# A nanobody on the strand face of an N-acetyltransferase domain

The surface covered by this nanobody consists mainly of strands, flanked by loops, on an N-acetyltransferase domain-containing protein from Pseudomonadota. It combines charged side chains with a hydrophobic patch. All structures and outcomes described here were predicted computationally, not measured by experiment.

Target sequence: MSDIERHVSDTKGRYVLTRDGVEAELTYSIMSPQRIIADHTGVPDALRGSGAGRELVERLVADARAEGVTIIALCPFVRAQASRHPEWADVFS

Starting nanobody: EVQLVESGGGLVQAGESLRLSCAASGSTADIYRQGWYRQPPGKQREGVAAINEDGYTYYAESVKGRFAISKANAKNTVYLQMNSLRPEDTAVYYCKVGGSLDDYWGQGTQVTVSS

Here is the predicted structure of the unmutated complex.
Amino acid sequence: MSDIERHVSDTKGRYVLTRDGVEAELTYSIMSPQRIIADHTGVPDALRGSGAGRELVERLVADARAEGVTIIALCPFVRAQASRHPEWADVFS
Amino acid sequence: EVQLVESGGGLVQAGESLRLSCAASGSTADIYRQGWYRQPPGKQREGVAAINEDGYTYYAESVKGRFAISKANAKNTVYLQMNSLRPEDTAVYYCKVGGSLDDYWGQGTQVTVSS
Repeated sequence: MSDIERHVSDTKGRYVLTRDGVEAELTYSIMSPQRIIADHTGVPDALRGSGAGRELVERLVADARAEGVTIIALCPFVRAQASRHPEWADVFS
Repeated sequence: EVQLVESGGGLVQAGESLRLSCAASGSTADIYRQGWYRQPPGKQREGVAAINEDGYTYYAESVKGRFAISKANAKNTVYLQMNSLRPEDTAVYYCKVGGSLDDYWGQGTQVTVSS
């Protein structure tokens, strides 16, 4: 079972997916209690094509929806995922 | 391990411009997420502008069209050009740079815009 850990401070958050001892990540900056910027997605070559990046974005979307937060997709990967998923329009700005 | 020095703040009249600079020193500041935040008097800190490693930018709606973020990678410096300043832009402005695990914040520079 792949594990995604979420680490949150006052000003930023980080999702870490570990798969086969390799880490992929998504980071965001907190602009306000209701708005975050998804600013970086890092998927190592060993995890390319595995869906790791998509899984990270899915977890971000689920948490944002549950917490009433909107996401600004500054990161190109997150922007591409958002464009492919119109059902996520409620959390993206 | 990374130190940030902000400069360029001060007292100006509405409609004037200021350029903030944030110079980074240390080991990791030159390649990641960079941005500007501000804390108006009596309010929570809010994001103002951000630039990613690919050069894509974001601006808060309240400053879009008036502020411009840029960076000079050779100098490890990020800038905020603030044009057409308004009294509501009065705040302490902070730069932030970060990598995967750590964020580094500047000490803050005061910008005061009088009417």

Residues are numbered sequentially along each chain, without an antibody numbering scheme. Every mutation was made in the binder, on the running best, which was initially the starting nanobody.

## 1. Leu101Tyr

Leu101 in CDR3 lay against target Arg14 and hydrogen-bonded through its backbone to target Lys12. With tyrosine there, the modelled interface was about as good as before, and the running best stood. The variant could not be placed reliably, so the ring's contacts remained unknown.

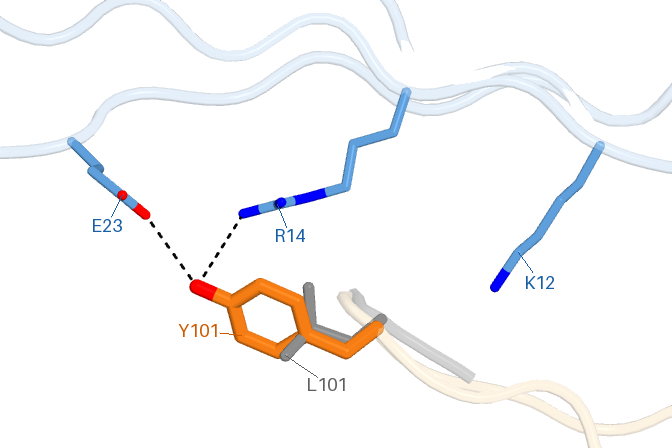
Leu101Tyr near target Lys12, Arg14 and Glu23, with the old side chain gray, the new one orange and target residues blue. Dashes in these pictures mark polar contacts in a single prediction; the discussion ignores those that don't recur across predictions.

## 2. Glu53Gln, Ser100Leu and Asp103Ser

Glu53 in CDR2 grazed target His40. In CDR3, Ser100 hydrogen-bonded to target Glu25 and Lys12, while Asp103 rested on that lysine. The calculation disfavored the combination. No dependable pose emerged; losing polar groups beside charged partners may have mattered, but no single mutation could be blamed.

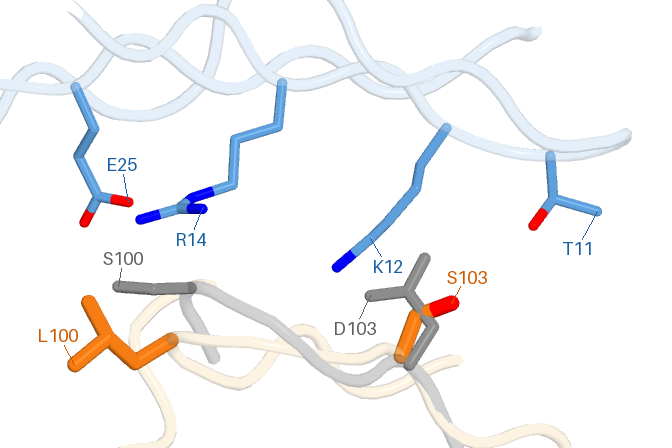
Ser100Leu and Asp103Ser, overlaid on the earlier pose, with target Thr11, Lys12, Arg14 and Glu25.

## 3. Ser100Arg

Arginine replaced the serine whose side chain bonded to target Glu25. This was predicted to be harmless but no gain, and was not kept. Arginine can pair with glutamate, although the pose was too uncertain to show whether it did.

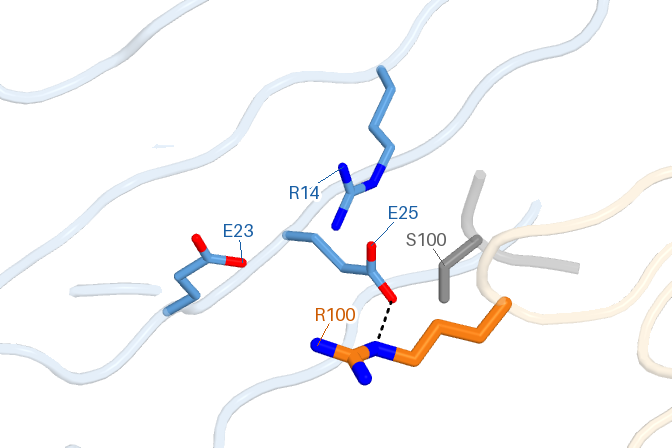
Ser100Arg with target Arg14, Glu23 and Glu25.

## 4. Ser100Arg and Leu101Trp

Both CDR3 residues facing target Lys12, Arg14 and Glu25 were enlarged. The calculation was essentially indifferent, leaving the running best in place. The loop seemed to tolerate bulk, though an unresolved binding geometry made that inference tentative.

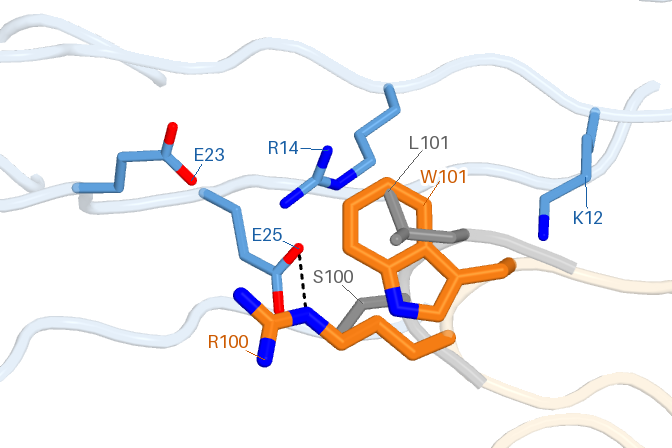
Ser100Arg and Leu101Trp with target Lys12, Arg14, Glu23 and Glu25.

## 5. Asn52Arg, Tyr56His and Asp103Asn

In CDR2, Asn52 and Tyr56 both leaned on target Leu74, and Asn52 also bonded to its backbone. Asp103 touched target Lys12. The modelled interface deteriorated, and the new contacts could not be established. Together the mutations added positive charge, which may suit a surface bearing lysine and arginines poorly.

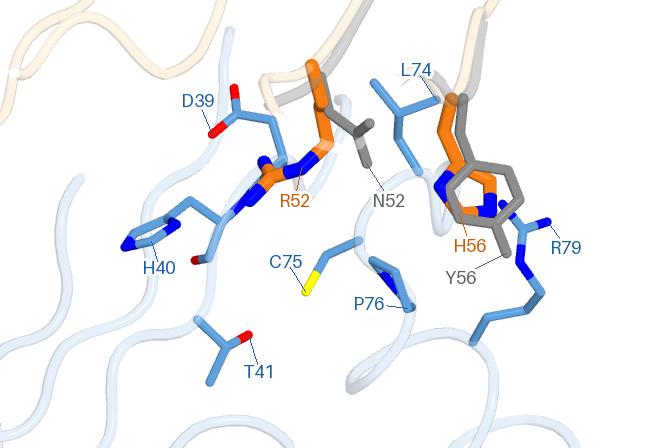
Asn52Arg and Tyr56His, overlaid on the earlier pose, with target Asp39, His40, Leu74 and Arg79.

## 6. Glu53Arg and Tyr56Ser

Glu53 made only glancing contact with target His40, and the Tyr56 ring sat against target Leu74. The calculation favored this pair, and the variant became the running best.

Arg53 found no lasting partner, whereas Ser56 hydrogen-bonded to the Leu74 backbone. Binder Asn52 gained packing and a hydrogen bond to the backbone of target Asp39, and binder Tyr32 bonded to target Thr27. A smaller residue at 56 may have let CDR2 settle closer, but neither mutation was tested alone.

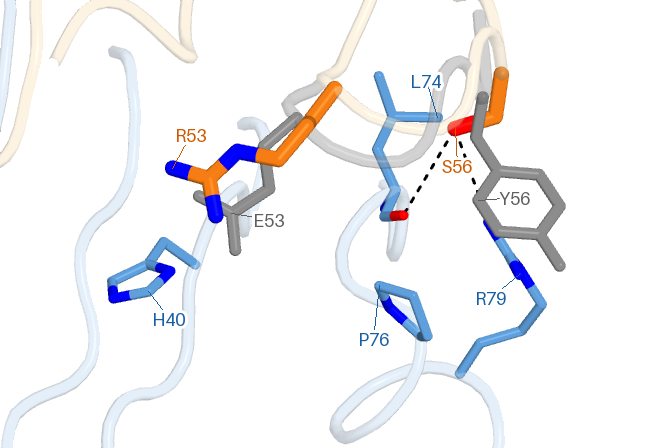
Tyr56Ser and Glu53Arg with target His40, Leu74, Pro76 and Arg79.

## 7. Ser56Asp

Ser56 formed a hydrogen bond to the backbone of target Leu74. Aspartate was predicted to be very harmful and was discarded. There was no trustworthy pose, but a carboxylate normally cannot donate a hydrogen bond as a hydroxyl does, and is costly to shield from water.

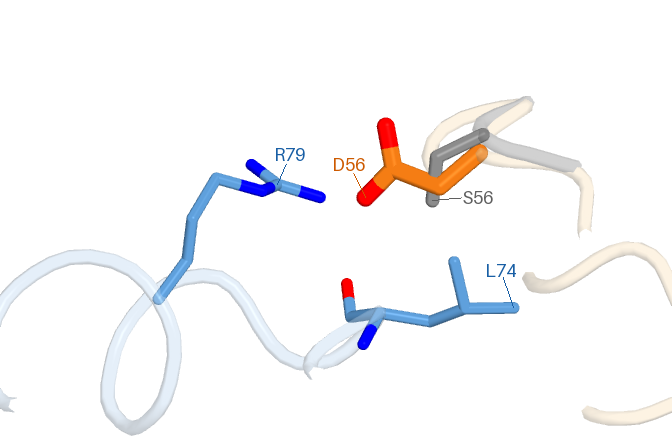
Ser56Asp, overlaid on the earlier pose, with target Leu74 and Arg79.

## 8. Asn52Arg

Asn52 now bridged the backbones of target Asp39 and Leu74, touching both residues. With arginine substituted alone, the modelled interface deteriorated sharply and the binder's placement became uncertain. A short amide probably fits between these segments better than a long, charged side chain.

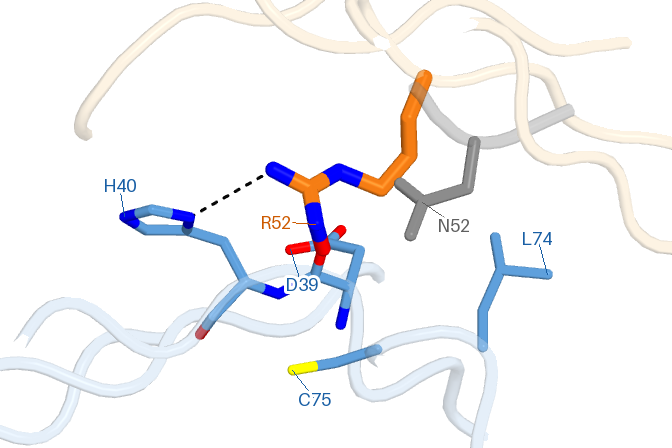
Asn52Arg with target Asp39, His40, Leu74 and Cys75.

## 9. Tyr58Phe

Tyr58 in CDR2 nestled against target Met31, Arg35, Ile37 and Ile72. Removing just its hydroxyl was strongly disfavored by the calculation, which yielded no reliable pose. The contacts did not explain this, since phenylalanine should offer similar packing.

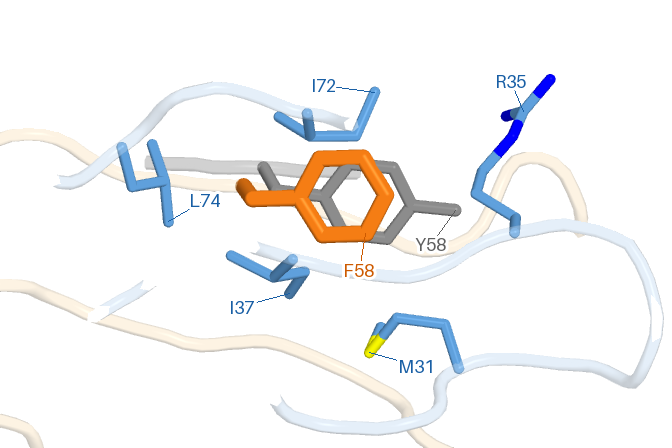
Tyr58Phe with target Met31, Arg35, Ile37, Ile72 and Leu74.

## 10. Asp54Leu

Asp54 in CDR2 brushed target Leu74, Pro76 and Arg79. Leucine was predicted to do considerable harm, and its contacts were unresolved. Despite touching so lightly, the aspartate may have supplied attraction to Arg79 or helped shape its own loop.

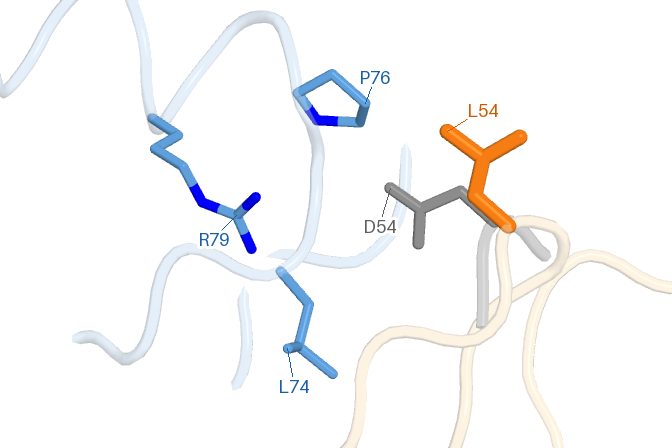
Asp54Leu with target Leu74, Pro76 and Arg79.

## 11. Tyr58Trp and Leu101Glu

Tyr58 covered the patch around target Ile37, and Leu101 lay on target Arg14. The modelled interface deteriorated greatly, with no credible placement. The larger ring may have fitted badly, but the glutamate's share could not be separated.

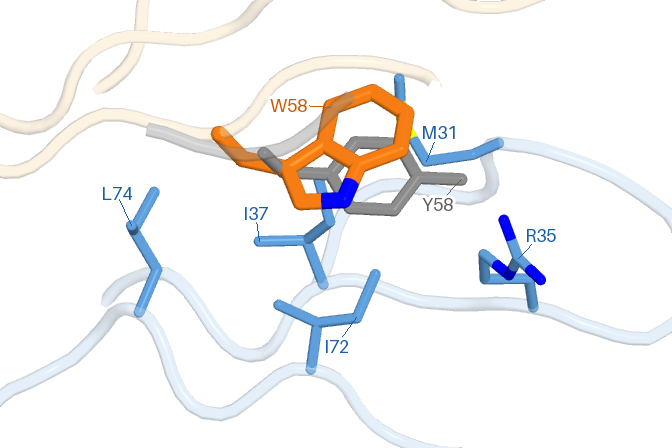
Tyr58Trp with target Met31, Arg35, Ile37, Ile72 and Leu74.

## 12. Arg33Ile

Arg33 in CDR1 formed a salt bridge with target Asp39, while sitting near the like charge of target Lys12. With isoleucine, the modelled interface improved greatly, giving a new running best.

Ile33 packed against target Ile37 and Asp39. Binder Tyr37 reached target Thr11, and the backbone bond to Lys12 passed from binder Leu101 to Gly99, while binder Tyr32 lost its bond to target Thr27. Hydrophobic packing and relief of repulsion probably outweighed the salt bridge, which must be judged together with the charges around it.

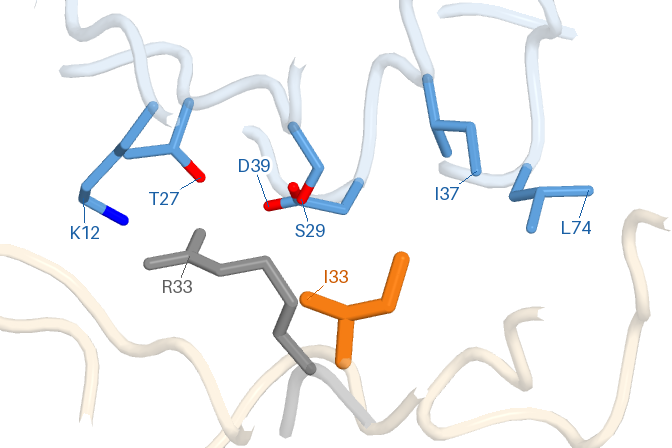
Arg33Ile with target Lys12, Thr27, Ser29, Ile37 and Asp39.

## 13. Tyr58Arg and Asp103Phe

Tyr58 lay on the largely hydrophobic patch, and Asp103 now formed a salt bridge with target Lys12. The calculation weighed heavily against the pair and left the pose in doubt. Either placing a positive charge near target Arg35 or removing the lysine's partner could have been responsible.

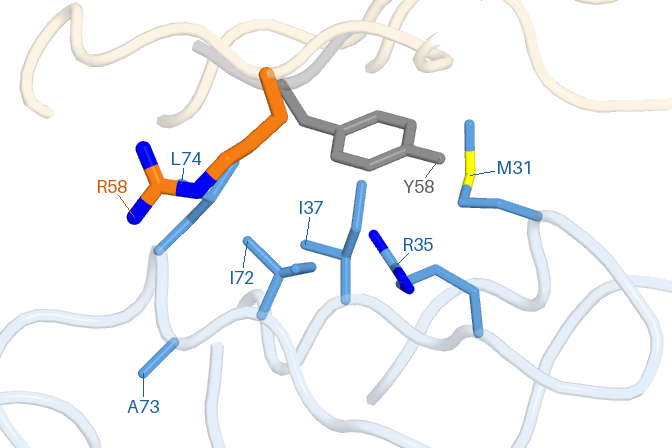
Tyr58Arg, overlaid on the earlier pose, with target Met31, Arg35, Ile37 and Ile72.

## 14. Gly99Val and Leu101Arg

In CDR3, the Gly99 backbone bonded to target Lys12, and Leu101 touched target Arg14. The mutations were predicted to be harmless, without displacing the running best.

Val99 kept the backbone bond, and binder Lys96 and Ser100 gained bonds to target Ser29 and Lys12, respectively. Arg101 formed a salt bridge with target Glu23 but lay against Arg14, so attraction and repulsion may have cancelled.

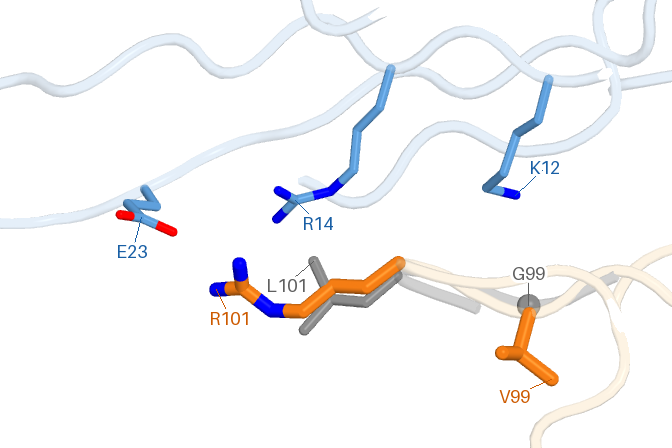
Leu101Arg and Gly99Val with target Lys12, Arg14 and Glu23.

## 15. Gly98Asp

Gly98 in CDR3 had no persistent contact with the target. Aspartate there was predicted to be harmful. It only skimmed target Lys12 and Ser29, and although binder Lys96 gained a bond to target Thr11, binder Tyr37 left that threonine and Asp103 lost its salt bridge with Lys12. The added side chain seems to have disturbed its neighbours.

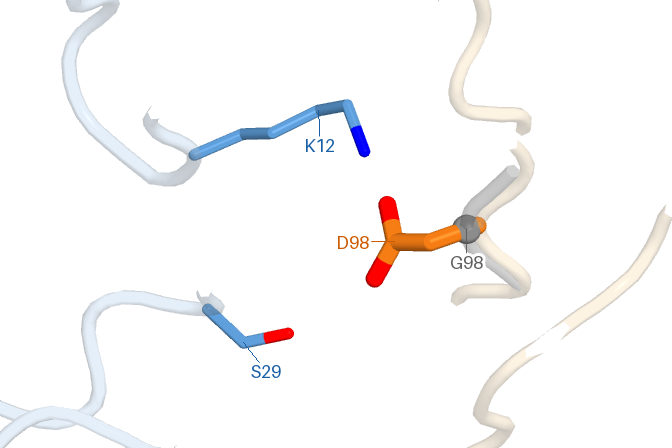
Gly98Asp with target Lys12 and Ser29.

## 16. Ser56Tyr and Ser100Tyr

Ser56 now lightly touched target Leu74 and Arg79, and Ser100 bonded to target Glu25. Two tyrosines made the modelled interface deteriorate severely.

The rings rested on Arg79 and Glu25, respectively, but the Glu25 hydrogen bond disappeared. Binder Ile33 lost target Ile37, and Asn52 lost target Asp39. The extra bulk may have pried the binder away from the central strand.

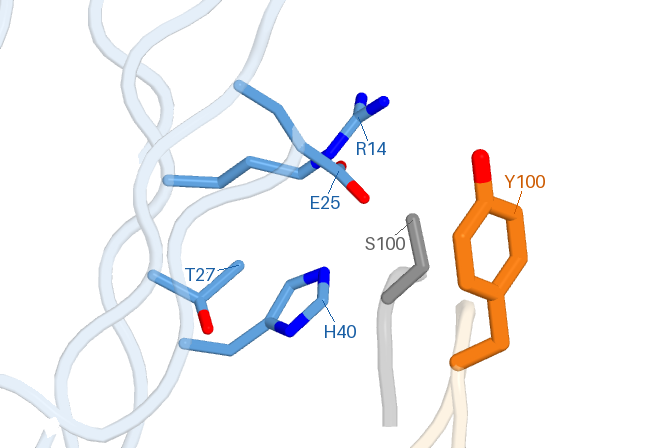
Ser100Tyr with target Arg14, Glu25, Thr27 and His40.

## 17. Tyr32Phe, Asn52Arg and Asp54Tyr

Tyr32 in CDR1 touched target His40 and bonded to Glu25. Asn52 linked the target's Asp39 and Leu74 backbones, and Asp54 now paired with target Arg79. The calculation disfavored the variant.

Phe32 retained only His40, and Tyr54 had no stable partner. Arg52 kept the Asp39 bond and stretched along target Leu74, Cys75 and Pro76, but lost the Leu74 bond. Added packing, including binder Ser56 on Leu74, apparently failed to repay the lost polar interactions.

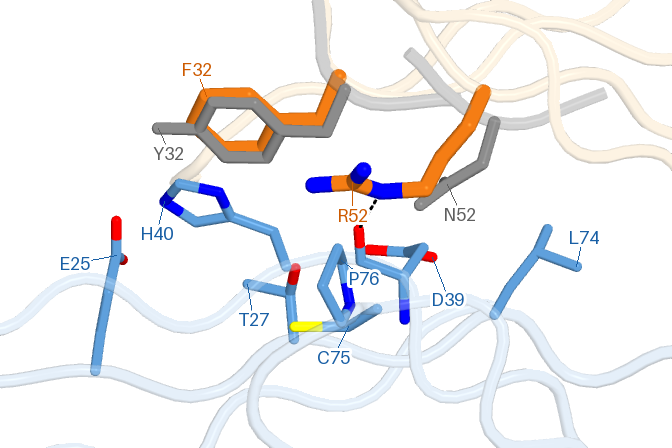
Asn52Arg and Tyr32Phe with target Glu25, Asp39, His40, Leu74, Cys75 and Pro76.

## 18. Ala29Ser, Tyr32His and Gly99Glu

Ala29 in CDR1 had no regular target contact, Tyr32 engaged target Glu25 and His40, and the Gly99 backbone bonded to target Lys12. The combination was predicted to be helpful and was carried forward.

Binder Ser29 remained unengaged, His32 kept only His40, and Glu99 preserved the backbone bond. These contacts did not explain the gain. Negative charge near Lys12 may have contributed, although Glu99 showed no salt bridge and was never tested alone.

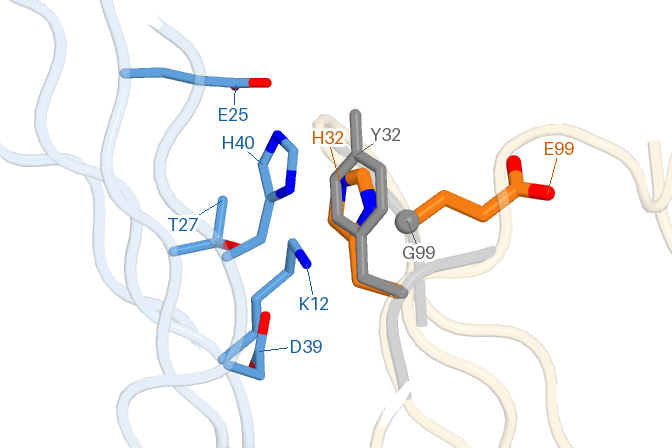
Tyr32His and Gly99Glu with target Lys12, Glu25, Thr27, Asp39 and His40.

## What this surface asks of a binder

Variant 18 was the best overall, carrying Ala29Ser, Tyr32His, Arg33Ile, Glu53Arg, Tyr56Ser and Gly99Glu. Its interface was modelled with confidence and predicted to be far better than the starting one.

Final nanobody: EVQLVESGGGLVQAGESLRLSCAASGSTSDIHIQGWYRQPPGKQREGVAAINRDGSTYYAESVKGRFAISKANAKNTVYLQMNSLRPEDTAVYYCKVGESLDDYWGQGTQVTVSS

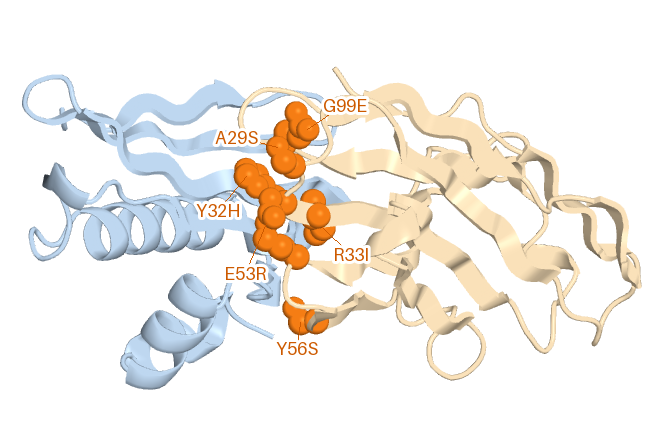
The final complex, with the target pale blue, the binder pale orange and side chains that differ from the start as orange spheres.

The predictions favored a hydrophobic side chain at binder position 33, against target Ile37 and Asp39, and specifically tyrosine at 58, over the neighbouring patch. They favored short polar residues, Asn52 and Ser56, for bonding to the target backbone, and retained Asp54 and Asp103 opposite target Arg79 and Lys12. The binder framework also contributed, with Tyr37 and Gly47 at target Met31 and Trp105 on target Thr11. Binder positions 99 to 101 appeared more permissive.

The calculations argued against arginine at binder positions 33 and 52, aspartate at 56 or 98, leucine at 54, and tyrosines at both 56 and 100. On this surface, they favored compact side chains that preserved neighbouring contacts and avoided crowding like charges.